# A minibinder against a liverwort SKP1 protein

The starting design is a 68-residue minibinder that rests two helices, helix 1 and helix 3, against the SKP1 component POZ domain-containing protein of Marchantia polymorpha. Every structure and outcome here is a computed prediction, with no experiment to confirm it.

Target sequence: MDTEYTLKSGDGKMFEVGMEVVSHCQLLQFVIEDTCSSLIPTPMVNGETLRDFIKLAKAMDSHPEICKEYLLNVDLPILVQLIAAADYLICTKFLELAVKVANDRVSEESCLDMLNKHLSPSRSGHYANILVEMRSMKV

Starting binder: PSPEERARSRALIVALATEFARLMGVEPPTDAEIEEIVDELLSHEDPDPHRAAIIVQIFFVKQAQRAQ

Predicted complex (target, then binder):
């Protein structure tokens, strides 16, 4: 009584999720609403990242401190992939937490550099705006 | 919208659609389809990368639905 949708990662992995994940992700909500599909491709997210993202999204509302602890301790490339996933899926709550953790772990320039190196050039200016917006909200 | 704004938006849509098509193993949109996607993006007040990703993804989901 738990899963209504299937997410398909960029490398073809299938993950069954319910509204507890979908409710965090505006991309998924828009796609479901406009297409009425229960199979939603998320090609910009590989299976390993999507698995981690889903696990953390399920815990985000009830155990945000567990999510923060995980993000503080993962390798930086993994943190960058999770930030990119949250941004692509338009998961604002997760994104704000992950970016705040990234700013605490590394300088803003290092975080932006990693985002620009590991993500599509078409989105690099977008990530810079995210970091600036988070700083202006006194993190 | 200015010709410069349209060119930037088109480049963004082409980049997203090309990468999405490659990852999904499907044909990329035709030039006519690209222009329709760009028109959709530019109909919004603030065309940004999130809106572009949504429009491109909806295009591919609907394309897959028609093929069935």
């Amino acid at each position: 009584m738990d899963t209504e949708y299937t997410l398909k990662s960029g490398d073809g992995k299938m993950f069954e999720v319910g509204m507890e994940v979908v409710s965090h992700c505006q991309l998924l909500q828009f796609v479901i609403e406009d297409t009425c599909s229960s199979l939603i491709p998320t090609p910009m997210v590989n299976g390993e990242t999507l698995r981690d993202f889903i696990k953390l999204a399920k815990a985000m509302d009830s155990h945000p401190e567990i999510c923060k602890e995980y993000l503080l301790n993962v390798d930086l490339p993994i943190l960058v992939q999770l930030i990119a996933a949250a941004d692509y899926l338009i998961c604002t709550k997760f994104l704000e937490l992950a970016v705040k953790v990234a700013n605490d772990r590394v300088s803003e320039e290092s975080c932006l550099d990693m985002l620009n190196k590991h993500l599509s050039p078409s989105r690099s200016g977008h990530y810079a705006n995210i970091l600036v917006e988070m700083r202006s909200m006194k993190v | 919208p200015s010709p410069e704004e349209r060119a930037r938006s088109r480049a963004l849509i082409v980049a997203l659609a090309t990468e999405f098509a490659r990852l999904m193993g499907v044909e990329p949109p035709t030039d006519a389809e690209i222009e329709e996607i760009v028109d959709e993006l530019l109909s919004h007040e603030d065309p940004d990368p999130h809106r572009a990703a949504i429009i491109v993804q909806i295009f591919f989901v609907k394309q897959a639905q028609r093929a069935q």

In helix 1, the binder's Glu19, Phe20, Leu23 and Met24 cover the target's Pro41, Pro43 and Met44. In helix 3, Ile54, Gln57, Ile58 and Val61 lie along a largely nonpolar surface that includes the target's Leu27, Phe30 and Val31. On either side, the binder's His50 hydrogen-bonds to the target's Asp87, and its Lys62 pairs with the target's Asp34.

Each round makes substitutions in the template, the best binder so far, and is judged against it.

## Along helices 1 and 3

Round 1. Are Glu19 to Leu and Val61 to Thr, made together, good or bad for predicted binding?

Result: Very bad. In the template, Glu19 rests against the target's Met44, and Val61 against its Thr35 and Pro41. The variant cannot be placed reliably, so its contacts are unknown. Threonine may be too polar for valine's site, but either substitution could be responsible.

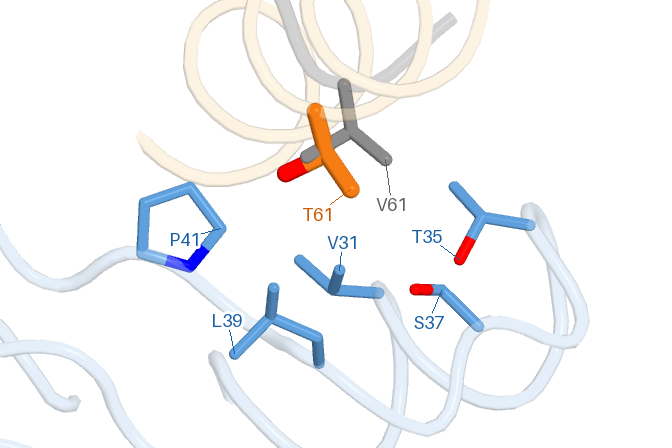
Val61 to Thr near the target's Val31, Thr35 and Pro41, with the old side chain gray, the new one orange and target residues blue. Only one of the repeated predictions is pictured each time, with dashes for its possible hydrogen bonds; the text counts only contacts that most of the models share.

Round 2. Does Pro49 to Glu make the modelled complex less stable?

Result: No, stability is about the same. Proline, in helix 3, touches the target's His126, whereas glutamate forms a salt bridge with its Arg123. One contact seems to replace another of similar worth, and the template keeps Pro49.

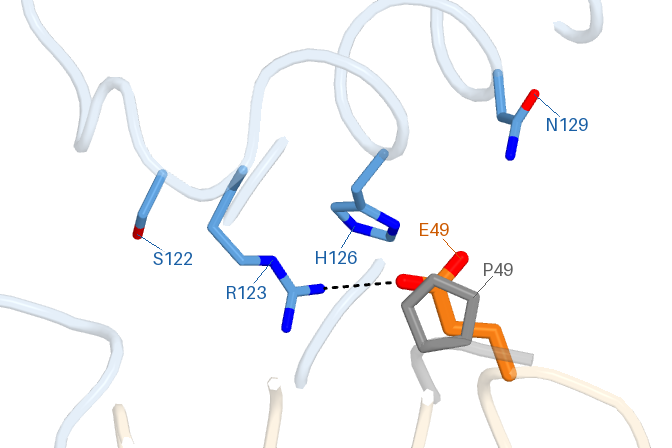
Pro49 to Glu, with the target's Arg123 and His126.

Round 3. True or false: a variant with Leu16 to Ser and Ile58 to Tyr is predicted to bind about as well as the template?

Result: False; it is predicted to bind far worse. Leu16 only grazes the target's Met44 and Arg123, while Ile58 sits against its Val31 and Asp34. No dependable pose emerges for the variant. A bulky tyrosine might crowd the target's helix, and serine might weaken the binder's own, but the two effects cannot be separated.

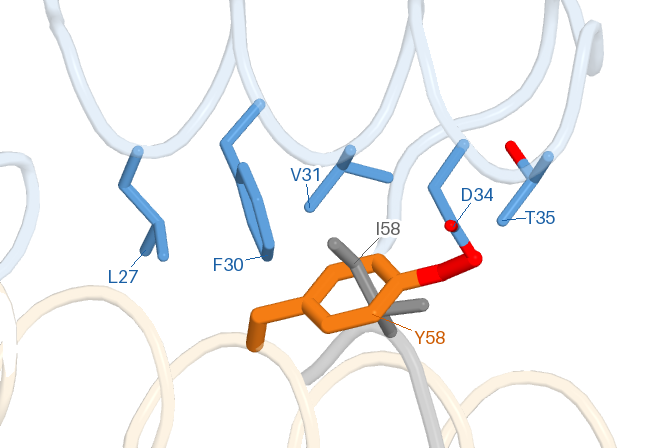
Ile58 to Tyr, with the target's Phe30, Val31 and Asp34.

Round 4. What happens to predicted binding when the binder carries Ile54 to Val and Gln57 to Met?

Result: It deteriorates sharply. Ile54 nestles among the target's Leu27, Phe30 and Ile90. Gln57 touches the target's Val31 and hydrogen-bonds to its Tyr88 and Pro41 backbone. Valine is shorter than isoleucine, and methionine lacks glutamine's amide, but the variant's position is too uncertain to show which matters.

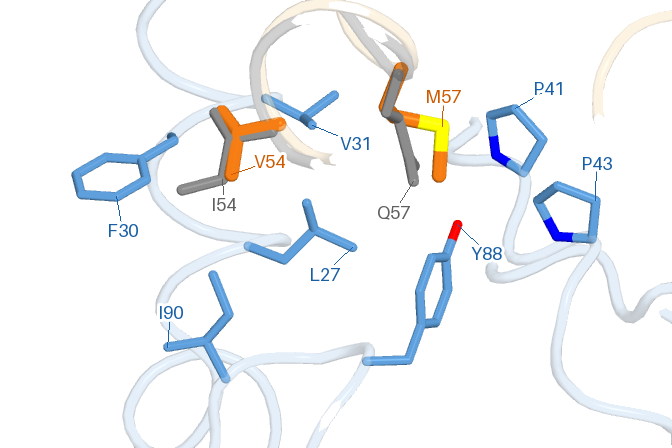
Gln57 to Met and Ile54 to Val, with the target's Leu27, Phe30, Val31, Tyr88 and Ile90.

## The flanks near the target's Lys8 and Asp34

Round 5. Are Met24 to Ile and Lys62 to His likely to hurt the interaction?

Result: Yes, they likely hurt it badly. Met24 lies over the target's Pro41 and Pro43, and Lys62 forms a salt bridge with its Asp34. Histidine, shorter and mostly uncharged, would probably lose that bridge, though branched isoleucine could also fit poorly. The variant yields no trustworthy pose to settle the matter.

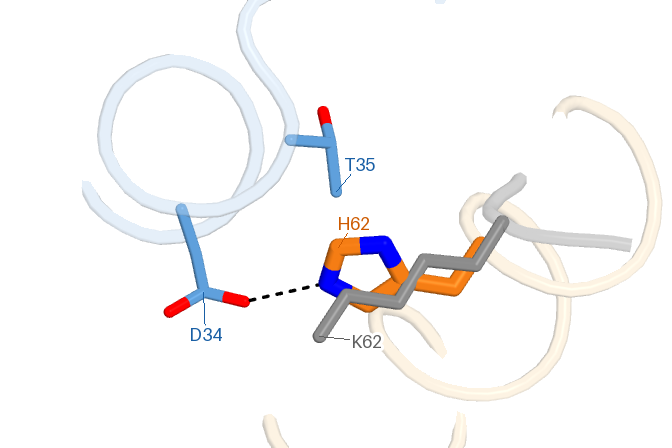
Lys62 to His, with the target's Asp34 and Thr35.

Round 6. Does Met24 to Glu compromise recognition of the target?

Result: No, predicted recognition improves. Glutamate gives up methionine's contact with the target's Pro41, stays against Pro43 and gains a salt bridge with Lys8. It seems to suit this spot because its carbon stem can lie on a proline while its charged tip reaches the lysine. Glu24 joins the template.

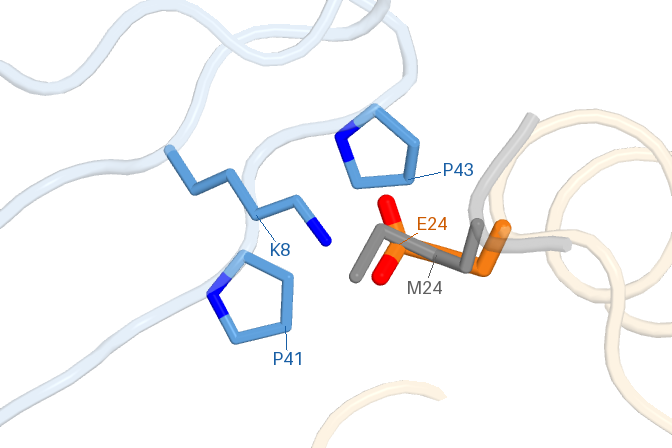
Met24 to Glu, with the target's Lys8, Pro41 and Pro43.

## Nonpolar side chains facing the target

Round 7. Is Ile58 to Thr good or bad for predicted binding?

Result: Bad. Isoleucine fits against the target's Val31, Asp34 and Thr35, which the smaller, more polar threonine hardly reaches. Elsewhere, the binder's Leu23 loses the target's Met44, and its Gln57 loses Leu27. Position 58 appears to need enough nonpolar bulk to hold helix 3 snugly.

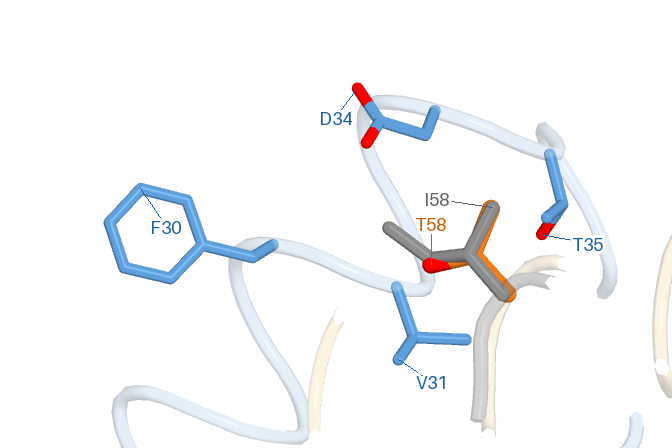
Ile58 to Thr, with the target's Val31, Asp34 and Thr35.

Round 8. Does Leu23 to Met make the modelled association less stable?

Result: Yes, much less stable. Leucine touches the target's Pro43 and Met44, while methionine touches Pro43 and Gly10. That small shift does not explain so large a drop, although a longer, more flexible side chain may sit awkwardly against these loops.

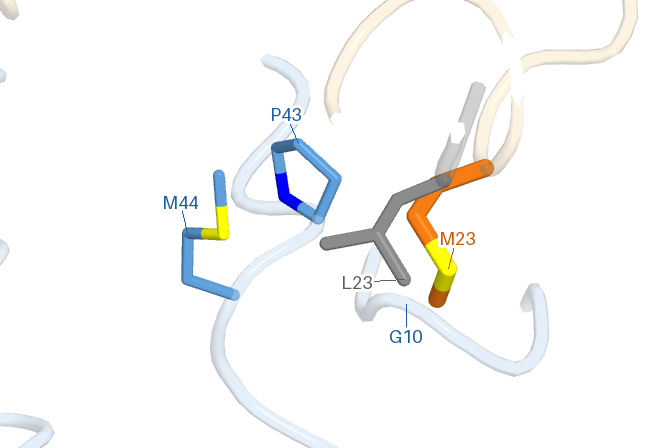
Leu23 to Met, with the target's Gly10, Pro43 and Met44.

Round 9. True or false: the Ala53 to His variant and the template are predicted to bind about equally?

Result: False; the variant is predicted to bind worse. Alanine just brushes the target's Leu27, and histidine reaches its Tyr88. The added contact evidently does not pay, perhaps because a large polar ring is hard to accommodate here.

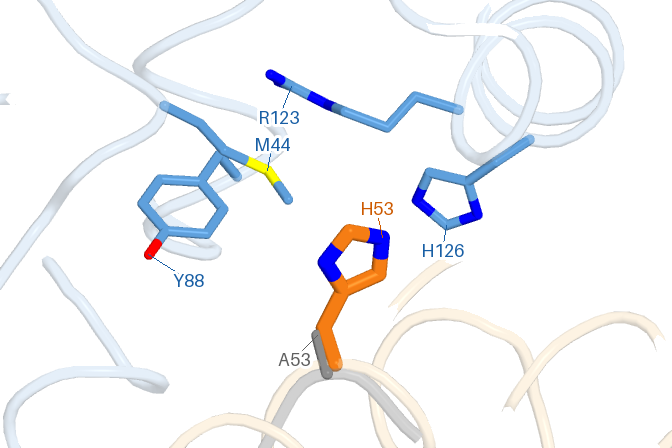
Ala53 to His, with the target's Met44, Tyr88, Arg123 and His126.

Round 10. What happens to binding when the binder carries Ala15 to Thr?

Result: It probably stays level. Threonine, in helix 1, turns alanine's faint contact with the target's Ser122 into a fuller one. Touching a small polar loop residue presumably adds little, and Ala15 stays.

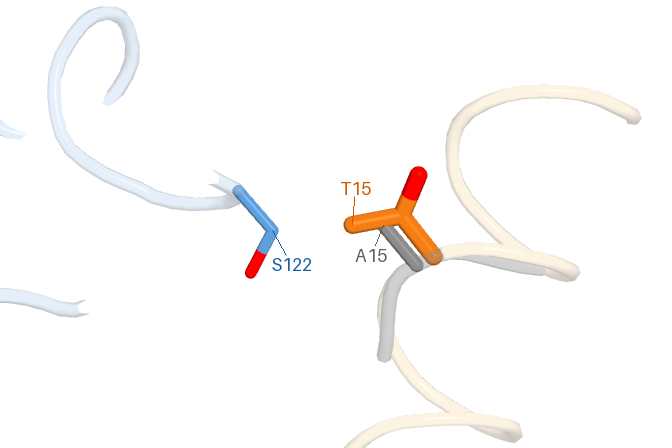
Ala15 to Thr, with the target's Ser122.

## Around the target's Pro41

Round 11. Is Glu24 to Lys likely to hurt the interaction?

Result: Yes, it likely hurts it severely. Glutamate pairs with the target's Lys8 and leans on Pro43, whereas the lysine variant finds no convincing placement. Reversing the charge would turn attraction to Lys8 into repulsion. That fits the order seen so far: negative glutamate, then neutral methionine, then positive lysine.

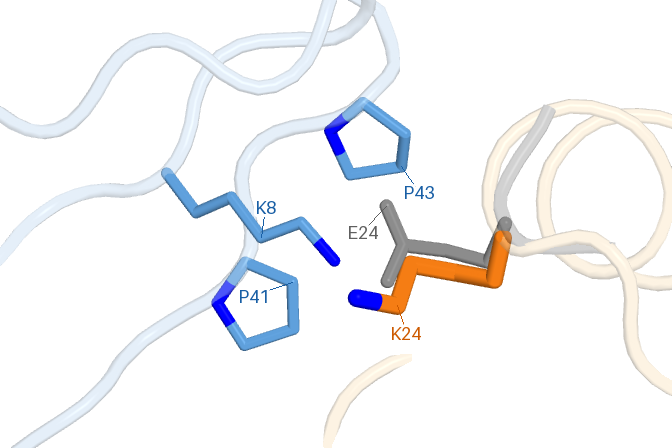
Glu24 to Lys, with the variant laid onto the earlier design's pose near the target's Lys8, Pro41 and Pro43.

Round 12. Does Gln57 to Met, on its own, compromise recognition of the target?

Result: No, predicted recognition improves greatly. Glutamine's hydrogen bonds to the target's Tyr88 and Pro41 backbone disappear, and methionine settles among Leu27, Val31, Thr42 and Tyr88. The binder's Leu23 also slips off the target's Met44. Filling this largely nonpolar site seems worth more than the hydrogen bonds, and Met57 enters the template.

This casts suspicion on Ile54 to Val in round 4, although that substitution is never tested alone and the earlier template lacks Glu24.

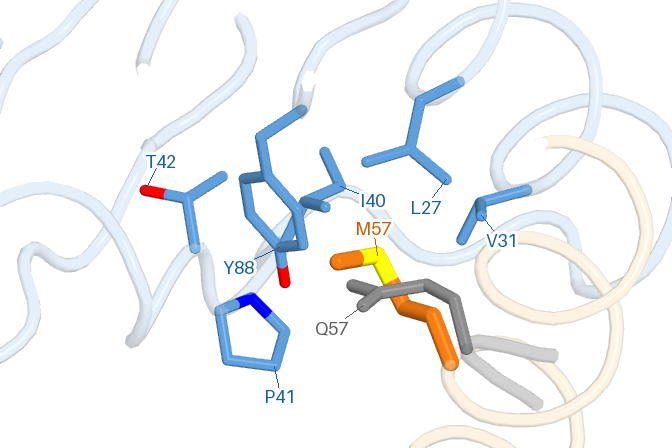
Gln57 to Met, with the target's Leu27, Val31, Pro41, Thr42 and Tyr88.

## The rim and its neighbours

Round 13. Are Leu16 to Glu and Lys62 to Arg together good or bad for predicted binding?

Result: Good. Leu16 scarcely meets the target's Met44 and Ser122, while glutamate forms a salt bridge with Arg123 and a hydrogen bond to His126. Arg62 gives up lysine's contact with the target's Thr35, but keeps the salt bridge to Asp34 and adds a hydrogen bond to that residue's backbone. Both substitutions match the local charge and both join the template, with neither one's share isolated.

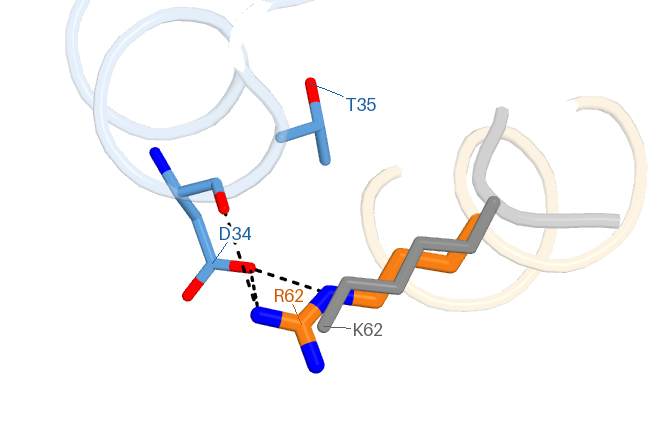
Lys62 to Arg, with the target's Asp34 and Thr35.

Round 14. Does Leu23 to Val make the modelled association less stable?

Result: No, stability is about the same, so Leu23 stays. Leucine, again touching the target's Met44 in this template, gives way to a valine that contacts Gly10 and Pro43. Methionine makes the same exchange in round 8, so losing Met44 is unlikely to explain that drop alone. Compact side chains may fit better, though the templates differ.

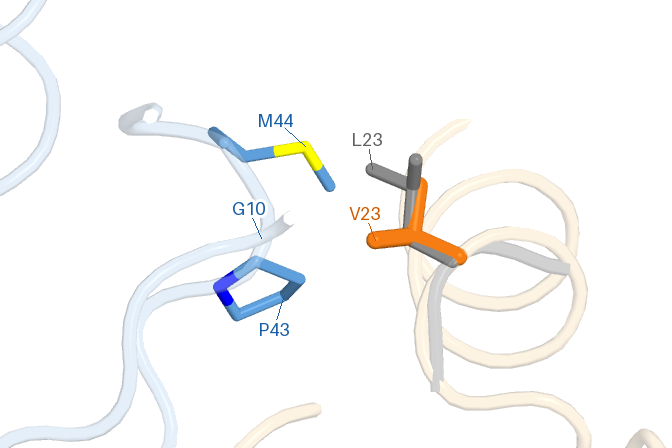
Leu23 to Val, with the target's Gly10, Pro43 and Met44.

Round 15. True or false: a variant with Glu24 to Gln and Arg62 to Gln is predicted to bind about as well as the template?

Result: False; it is predicted to bind worse. Gln24 still touches the target's Pro43 but has no salt bridge to Lys8. Gln62 loses arginine's bonds to the target's Asp34 and only skims Asp34 and Thr35. The charges probably matter, though the loss cannot be divided between them.

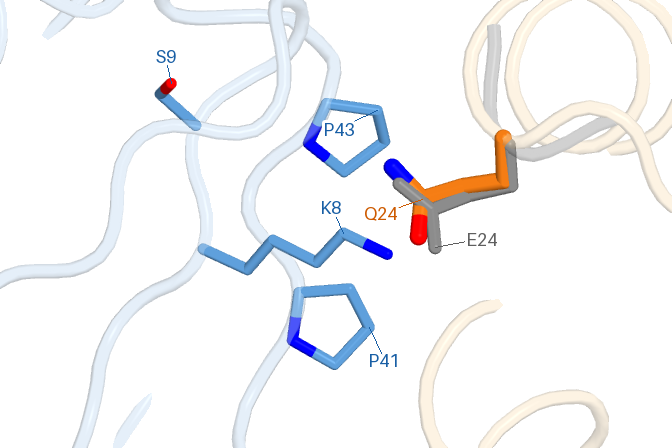
Glu24 to Gln, with the target's Lys8, Pro41 and Pro43.

Round 16. What happens to predicted binding when the current template takes Ala53 to His?

Result: It deteriorates. Alanine lightly touches the target's Leu27 and Tyr88, while histidine presses against both and hydrogen-bonds to the Tyr88 backbone. Its neighbours shift, however. The binder's His50 loses its bond to the target's Asp87 backbone, Ile54 leaves Leu27, and Val61 trades Pro41 for Val31 as Met57 picks up Pro41. The ring may gain its contacts by disturbing the seating of helix 3.

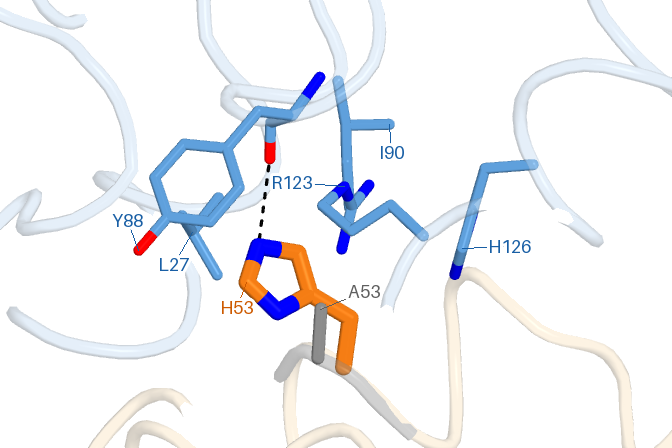
Ala53 to His, with the target's Leu27, Tyr88 and Ile90.

## The binder as a whole

The best design is the template from round 13, carrying Leu16 to Glu, Met24 to Glu, Gln57 to Met and Lys62 to Arg. Its interface is modelled with confidence, and it is predicted to bind far better than the start.

Final binder: PSPEERARSRALIVAEATEFARLEGVEPPTDAEIEEIVDELLSHEDPDPHRAAIIVMIFFVRQAQRAQ

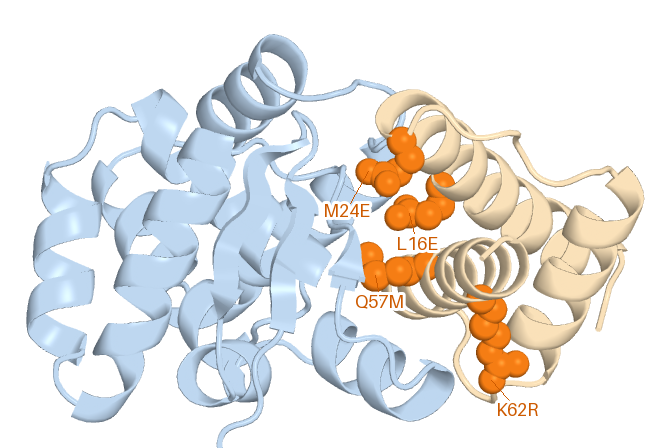
The final complex, with the target pale blue, the binder pale orange and the side chains that differ from the start as orange spheres.

The predictions favor a nonpolar face on helix 3, with Ile54, Met57, Ile58 and Val61 covering the target's Leu27, Phe30, Val31, Thr35 and Ile90. Methionine at 57 brings the largest gain, and position 58 prefers isoleucine to threonine. The binder's His50 holds the target's Asp87, while in helix 1, Phe20 and a leucine or valine at 23 cover the target's Pro43.

Around this core, they favor complementary charges. Glutamate at 24 for the target's Lys8 has the clearest support. Glutamate at 16 for its Arg123 and arginine at 62 for its Asp34 are supported as a pair. Binder positions 15 and 49 tolerate the changes tried.

They disfavor lysine at 24, methionine at 23, histidine in place of the small Ala53, and neutralizing positions 24 and 62 together. On this target, an added contact appears to help only when the side chain suits its surroundings and leaves the core well seated.